Biochemist: Which surface of the target does this antibody Fv cover?

The target is a GIY-YIG domain-containing protein from Candidatus Kuenenbacteria: MSYKVYLLKSELDNTYYIGYTGDIENRLEYHNNGKVKYTSKKKPWRLIGYEEYNKENEARWREYTLKHNANEHYKFIKKVAKI

The starting heavy (HC) and light (LC) variable domains are: VH: QVQLVQSGAEVKKPGSSVKVSCKASGYTFADYFLHWVRQAPGQGLEWIGYILPSQDLTEYNQKFKDKATITADESTNTAYMELSSLRSEDTAVYYCARSQGGLAYWGQGTLVTVSS VL: DIQMTQSPSTLSASVGDRVTITCSASSSDSVIHWYQQKPGKAPKLLIYTASDLASGVPARFSGSGSGTEFTLTISSLQPDDFATYYCHQSYKNYRTFGQGTKVEVK

Predicted complex (target, then binder):
């Protein structure tokens, strides 16, 4: 069982969204069914890539870092989007 | 519009392997999770695993992780499930299904019969 | 191993009856779906995400539930509704079908 820190790309306007989940299928469905307020206006979303973690606290800390550290945010996007 | 067309029935001997195909049409194959589900004669449904083709991302029911291998070929819009070391209890109808708020689209099923 | 309890296993009913099938999920974070299956056919999605009616499904079908307890209801059973019904749980990376409920003619 693993957790994913994932990168989504909006098909509407090509913006990115970063999150973490223990269930990527259900989480992507939540975004694309408009059940996540921050992402509902830019649906649909595609999964672009992810990092895996064995423990939830590791994934949560990584997500926090990516949302609060611009250098790590940029490096993550470059890595998982392969740009 | 969405169609999942599976390969035909197979009769196999114990210890052999089989590869079942599921050809998709009517949607962007790479962007949707595709699942495999089996049903032994007279029994209920069992989830085997899924794949997201764009990421080559698989998840398996723990029961099947050493039995089944799920792959996809984006150039042909076809998913595959290979079952190894077949035993008589692997006799079942195998379905592929695409999720969209649950498993909304199903293939017609492929009967795999394992007998000596 | 994740288990999902579905009840009853078999239900005898008449046309016009109100039919209720229940499912116990492993967690309050579980996502529940309901399927109908007739002999020799693939399952058909009826209800997704506990209560959302799938496309083309008659309004006599409804789903409800909170916490870990979920219910499929057929408000007035029709001849076409004699079939086997499965609940299905999505919880983390686990996907689990209930054992099924056969609804048969009384």
């Amino acid at each position: 069982m693993s957790y994913k820190v994932y990168l989504l790309k909006s098909e509407l306007d090509n913006t990115y969204y970063i999150g973490y989940t223990g269930d990527i299928e259900n989480r992507l469905e939540y975004h694309n069914n408009g059940k996540v307020k921050y992402t509902s206006k830019k649906k649909p979303w595609r999964l672009i890539g992810y990092e895996e973690y064995n423990k939830e606290n590791e994934a949560r800390w990584r997500e926090y870092t990516l949302k609060h550290n611009a250098n790590e945010h940029y490096k993550f996007i470059k890595k998982v989007a392969k740009i | 519009q969405v169609q999942l067309v599976q390969s035909g029935a197979e009769v196999k001997k114990p210890g052999s392997s089989v590869k079942v195909s599921c050809k998709a049409s009517g949607y962007t194959f790479a962007d949707y999770f595709l699942h495999w589900v089996r049903q032994a004669p007279g029994q209920g449904l069992e989830w085997i695993g899924y794949i997201l083709p764009s990421q080559d991302l698989t998840e398996y029911n723990q029961k099947f992780k050493d039995k089944a291998t799920i792959t996809a070929d984006e150039s042909t819009n076809t998913a595959y499930m290979e079952l190894s070391s077949l035993r008589s209890e692997d006799t079942a109808v195998y379905y592929c299904a695409r999720s969209q708020g649950g498993l909304a689209y199903w293939g017609q099923g492929t009967l795999v019969t394992v007998s000596s | 191993d994740i288990q999902m309890t579905q009840s009853p296993s078999t239900l005898s009913a008449s046309v016009g009856d109100r039919v209720t099938i229940t499912c116990s999920a492993s967690s309050s974070d579980s996502v529940i779906h309901w399927y109908q299956q007739k002999p020799g056919k693939a399952p058909k999605l009826l209800i997704y995400t506990a209560s959302d009616l799938a496309s083309g499904v008659p309004a006599r079908f409804s789903g409800s539930g909170s916490g870990t307890e979920f219910t499929l209801t057929i408000s007035s059973l029709q001849p076409d509704d004699f079939a086997t019904y499965y609940c299905h749980q999505s919880y983390k990376n686990y996907r689990t079908f209930g054992q099924g409920t056969k609804v048969e003619v009384k």

Structural biologist: It covers a helix and the neighbouring strands. Numbering runs sequentially along each chain, and residues without HC or LC are the target's. The helix presents Ile24, Glu25, Asn26 and Glu29, while the strands offer Lys4, Arg46, Leu47 and Tyr50. All structures and binding changes here are computed predictions, not measurements.

Biochemist: HC Gly101, in CDR-H3, hydrogen-bonds to Glu29 through its backbone. Would G101H disrupt binding?

Structural biologist: Yes, predicted binding weakens. Histidine keeps that bond and adds packing and a hydrogen bond with Asn33, but HC Glu59 now lies near Glu52. That repulsion may offset the gains.

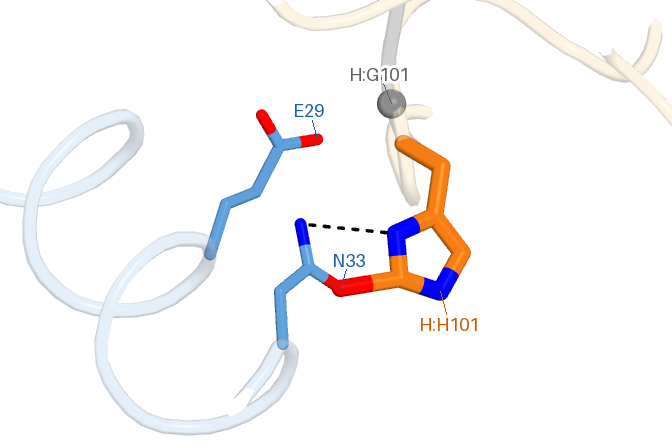
HC G101H beside Glu29 and Asn33, with the old residue gray, the new one orange and target residues blue. In every panel, a dashed line is a polar contact in that particular model; only those that persist from model to model count as bonds in the text.

Biochemist: HC Asp31, in CDR-H1, grazes Arg46, and HC Leu57, in CDR-H2, packs against Lys4 and Tyr50. Suppose D31R and L57W were present. Would the binder be poorer?

Structural biologist: Yes, poorer in the prediction. Tryptophan additionally reaches Ile24 and Leu47, and LC Ser90 bonds to Asn26. Arginine forms a salt bridge with Glu11 but rests against the similarly charged Arg46. Repulsion is plausible, though either replacement could be responsible.

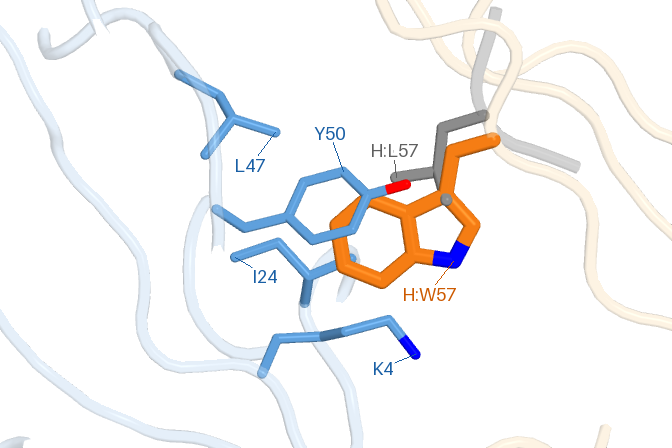
HC L57W with target Lys4, Ile24, Leu47 and Tyr50.

Biochemist: Is HC L57A, shortening that leucine beside Lys4 and Tyr50, worse than the template, our best design so far?

Structural biologist: Yes, it is predicted to bind far worse, and no reliable pose emerges. Alanine is probably too short to cover the tyrosine ring and the lysine's hydrocarbon stem.

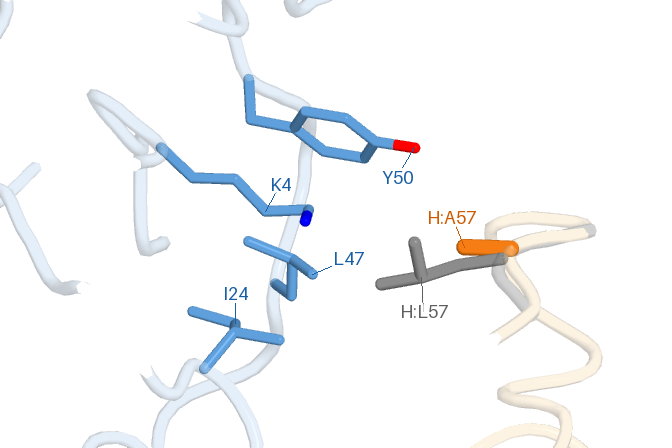
HC L57A laid onto the template's pose, with target Lys4, Ile24, Leu47 and Tyr50.

Biochemist: HC Phe33, in CDR-H1, lies against Ile24 and Glu25. Would F33Y disrupt binding?

Structural biologist: Yes, severely, according to the model. Tyrosine still touches Glu25 but loses Ile24, while LC Ser90 gains a hydrogen bond to Asp23. This spot may not accommodate an added polar hydroxyl.

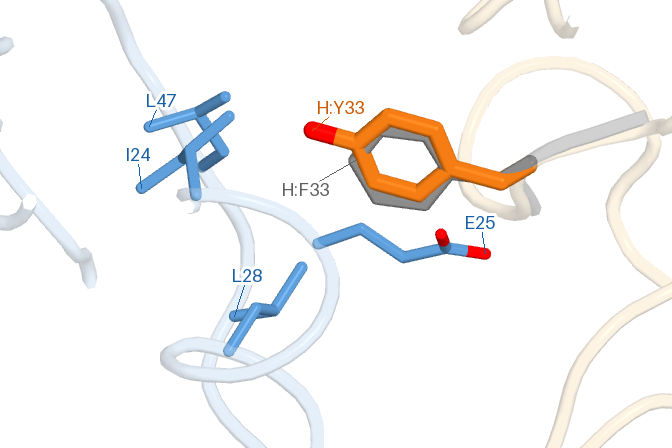
HC F33Y with target Ile24, Glu25, Leu28 and Leu47.

Biochemist: Suppose HC F33K put lysine against Ile24 and Glu25 instead. A poorer binder?

Structural biologist: Yes, a much poorer one is expected, with no dependable placement. Despite the nearby acid, the position seems to need a nonpolar ring.

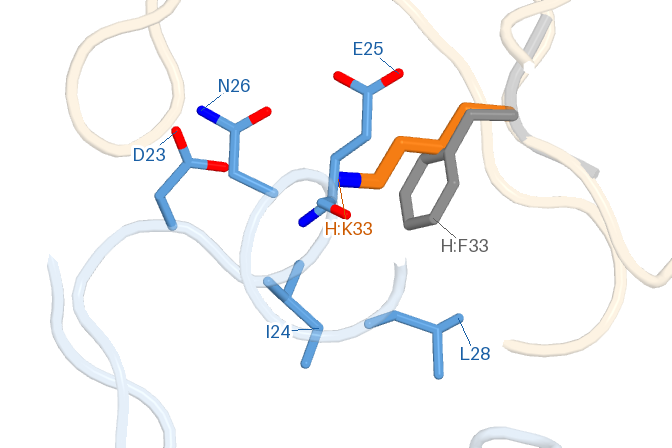
HC F33K laid onto the template's pose, with target Asp23, Ile24, Glu25, Asn26 and Leu28.

Biochemist: LC Val31, in CDR-L1, rests on Asn26. Is V31L worse than the template?

Structural biologist: Yes, predicted binding is far worse, and the pose becomes uncertain. Leucine's longer reach might crowd the helix.

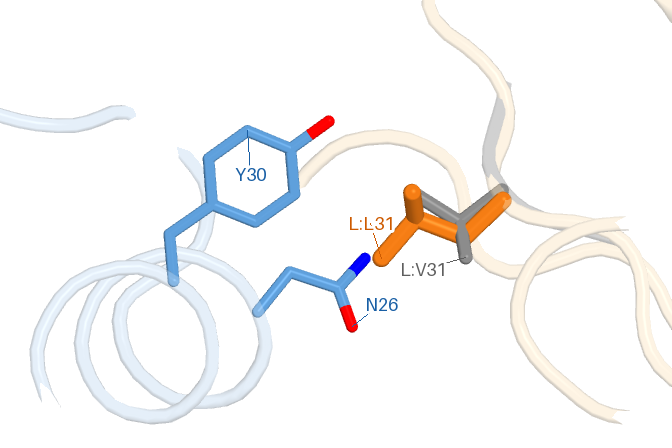
LC V31L laid onto the template's pose, with target Asn26 and Tyr30.

Biochemist: HC Thr58, in CDR-H2, makes no consistent target contact. Would T58I disrupt binding?

Structural biologist: No, it enhances predicted binding, and this design becomes the template. Isoleucine has no consistent contact either, so the contacts don't explain the gain.

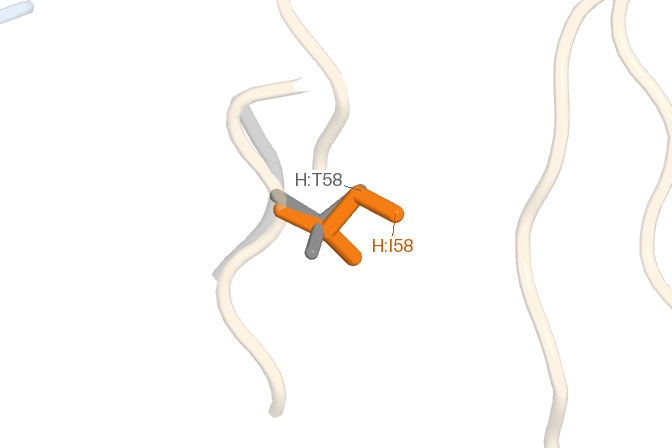
HC T58I, with no target residue close enough to draw.

Biochemist: In this template, HC Ser99 of CDR-H3 hydrogen-bonds to Glu25 and Glu29, and LC Asp52 of CDR-L2 forms a salt bridge with Lys35. Would HC S99Y with LC D52E make a poorer binder?

Structural biologist: Yes, far poorer in the model, and the pose moves. Tyrosine packs against both glutamates without hydrogen bonding, and LC Glu52 only brushes Lys35. Either polar loss could matter.

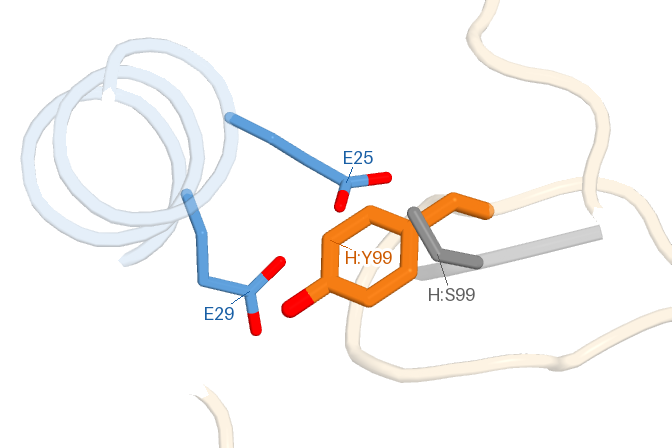
HC S99Y with target Glu25 and Glu29.

Biochemist: Is HC S99N alone, at the serine bridging those glutamates, worse than the template?

Structural biologist: No, it is predicted to bind about the same, so the template keeps serine. Asparagine bonds to and packs against Glu25 but loses the Glu29 bond. A compact hydrogen-bond donor to Glu25 may suffice.

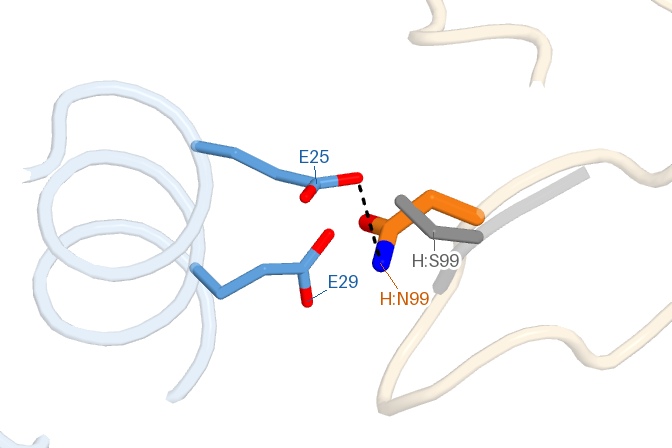
HC S99N with target Glu25 and Glu29.

Biochemist: LC Lys92, in CDR-L3, touches Met1. Would K92F disrupt binding?

Structural biologist: Yes, the predicted loss is large, leaving no trustworthy pose. A rigid ring may fit poorly here, and lysine's charge may suit nearby Asp23 and Glu56.

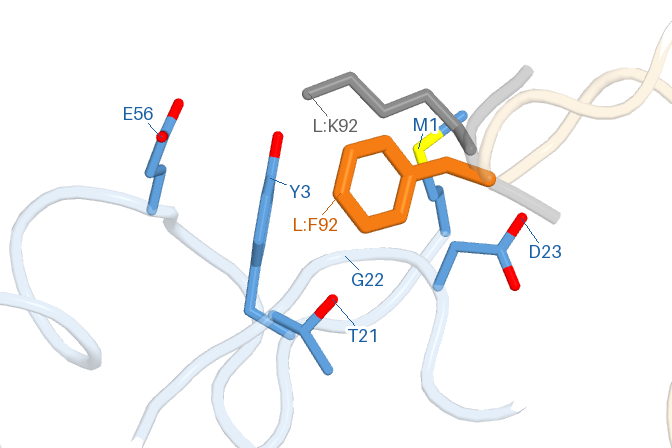
LC K92F laid onto the template's pose, with target Met1, Tyr3, Thr21, Gly22, Asp23 and Glu56.

Biochemist: Suppose HC L57I and HC S99I replaced the leucine on Lys4 and Tyr50 and the serine bonded to Glu25 and Glu29. A poorer binder?

Structural biologist: Yes, a far poorer one is predicted, without a settled pose. Isoleucine branches closer to the backbone than leucine and lacks serine's hydroxyl, but their effects can't be separated.

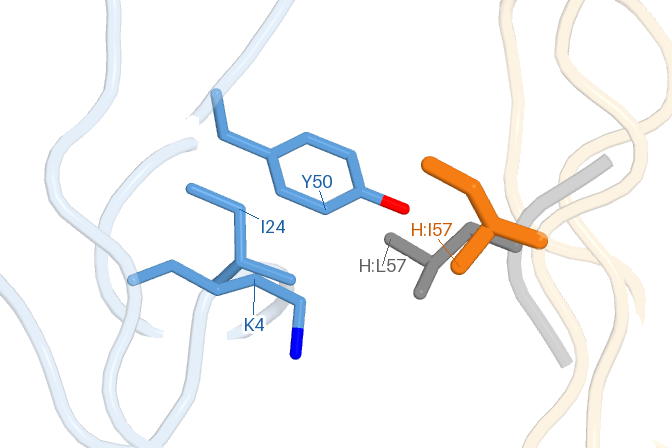
HC L57I laid onto the template's pose, with target Lys4, Ile24 and Tyr50.

Biochemist: HC Asp31 forms a salt bridge with Arg46 in the current template. Is the binder worse after D31Y?

Structural biologist: No, it is predicted to bind better, and the replacement joins T58I in the template. Tyrosine both hydrogen-bonds to Arg46 and packs against it. An aromatic face suits arginine's flat, charged group, perhaps better than an exposed salt bridge does.

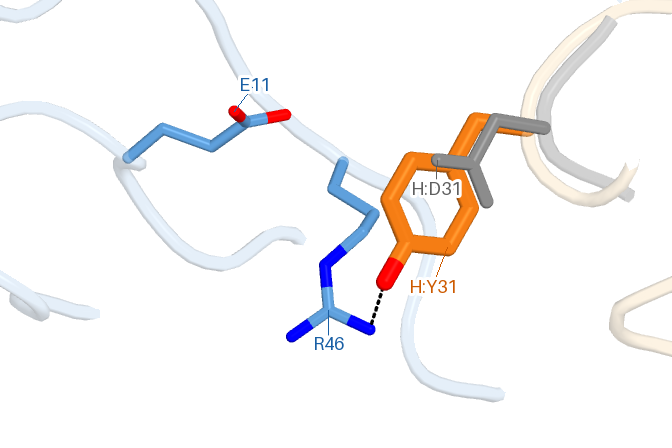
HC D31Y with target Glu11 and Arg46.

Biochemist: HC Tyr50, in CDR-H2, lightly touches Ile24 and Glu25. Would Y50I disrupt binding?

Structural biologist: Yes, predicted binding drops sharply. Isoleucine packs against Glu25, but HC Gln55 loses its hydrogen bond to the Leu47 backbone. The ring may help position the surrounding loop.

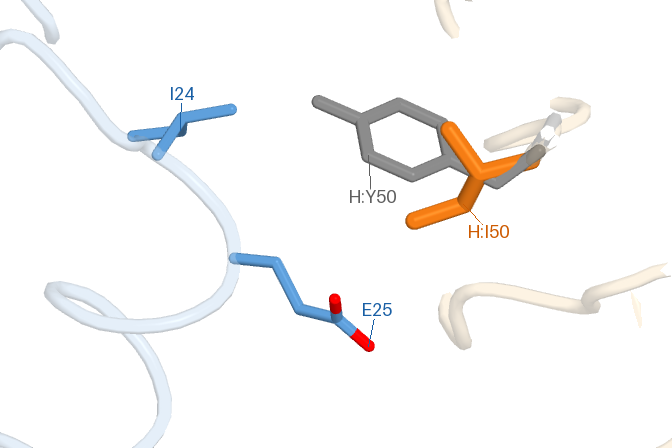
HC Y50I with target Ile24 and Glu25.

Biochemist: In that loop, HC Leu52 packs against Leu47, while HC Asp56 has no lasting contact. Suppose L52Y and D56G were present. A poorer binder?

Structural biologist: No, a better one is predicted, and both enter the template. Tyrosine covers Leu28 as well as Leu47 and bonds to the Leu47 backbone. HC Gln55 gives up its own bond there and packs against Ile48, while HC Ser99 regains its Glu29 bond. Tyrosine offers the visible explanation, but glycine, though it makes no steady contact, could ease the loop's turn.

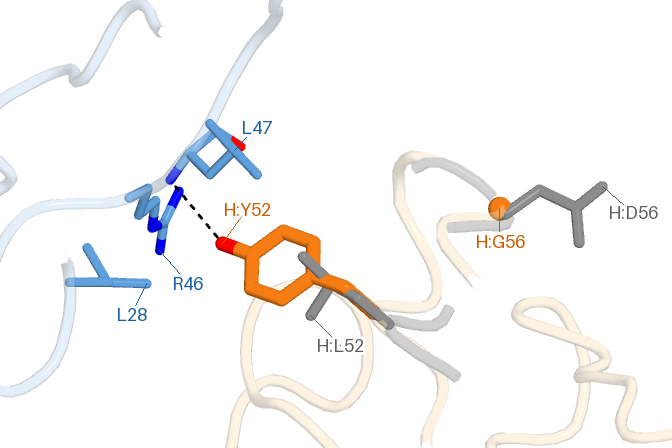
HC L52Y and D56G with target Leu28, Arg46 and Leu47.

Biochemist: HC Tyr50 now packs against Glu25, and framework LC Tyr48 skims Asn33. Is HC Y50V with LC Y48M worse than the template?

Structural biologist: Yes, modelled binding is worse. Valine scarcely reaches Glu25 and methionine has no stable contact, although HC Phe33 picks up Leu28. This fits a preference for the ring at HC 50, but the LC replacement may contribute.

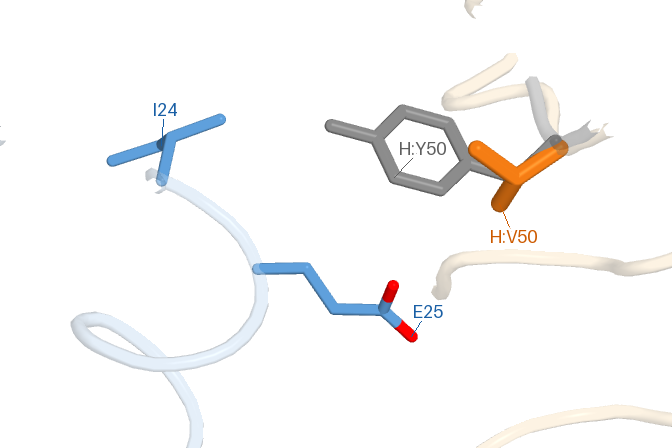
HC Y50V with target Ile24 and Glu25.

Biochemist: HC Phe33 lies on Ile24 and Glu25, and HC Tyr52 covers Leu28 and Leu47, bonding to the latter's backbone. Would F33N with Y52F disrupt binding?

Structural biologist: Yes, badly in the prediction, which finds no convincing pose. The pair removes a nonpolar ring and a hydroxyl, and either loss could be responsible.

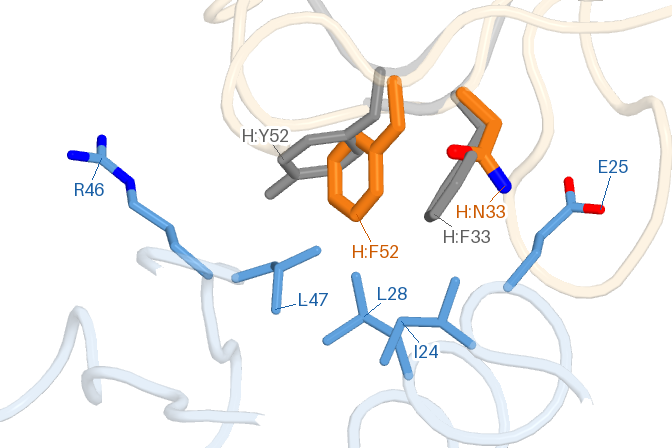
HC F33N and Y52F laid onto the template's pose, with target Ile24, Glu25, Leu28, Arg46 and Leu47.

Biochemist: Which design is best overall?

Structural biologist: The one carrying HC D31Y, L52Y, D56G and T58I. It is predicted to bind far better than the start, with a confidently modelled interface.

Its sequences are: VH: QVQLVQSGAEVKKPGSSVKVSCKASGYTFAYYFLHWVRQAPGQGLEWIGYIYPSQGLIEYNQKFKDKATITADESTNTAYMELSSLRSEDTAVYYCARSQGGLAYWGQGTLVTVSS VL: DIQMTQSPSTLSASVGDRVTITCSASSSDSVIHWYQQKPGKAPKLLIYTASDLASGVPARFSGSGSGTEFTLTISSLQPDDFATYYCHQSYKNYRTFGQGTKVEVK

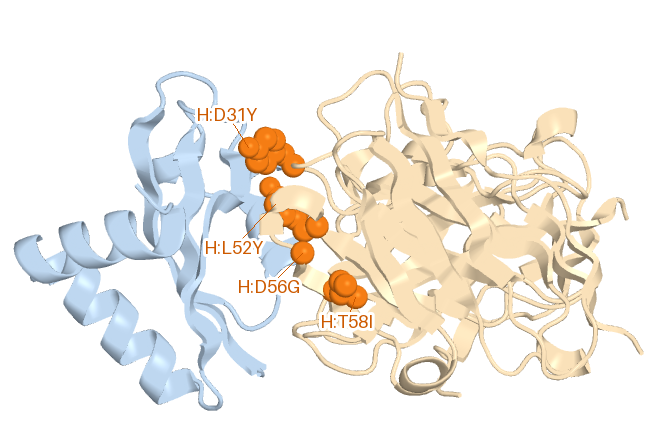
The final complex, with the target pale blue, the binder pale orange and side chains differing from the start as orange spheres.

Biochemist: So what does this target want from a binder?

Structural biologist: The predictions favor polar partners for its acidic residues. HC His35 and Ser99 hydrogen-bond to Glu25, HC Ser99 and the HC Gly101 backbone engage Glu29, and LC Arg95 pairs with Asp23 and Glu25. At the edges, HC Glu59 and LC Asp52 meet Lys4 and Lys35.

Around these, they favor closely fitted packing: phenylalanine at HC 33 on Ile24, leucine at HC 57 on Lys4 and Tyr50, and tyrosines at HC 31, 50 and 52 against Arg46, Glu25 and the Leu28–Leu47 patch. Isoleucine at HC 58 is favored too, for unclear reasons.

They argue against polar groups at HC 33, shortening HC Leu57, losing the ring at HC 50, and enlarging HC Gly101, LC Val31 or LC Lys92. More tentatively, avoid bulky or nonpolar side chains at HC 99 and positive charge beside Arg46.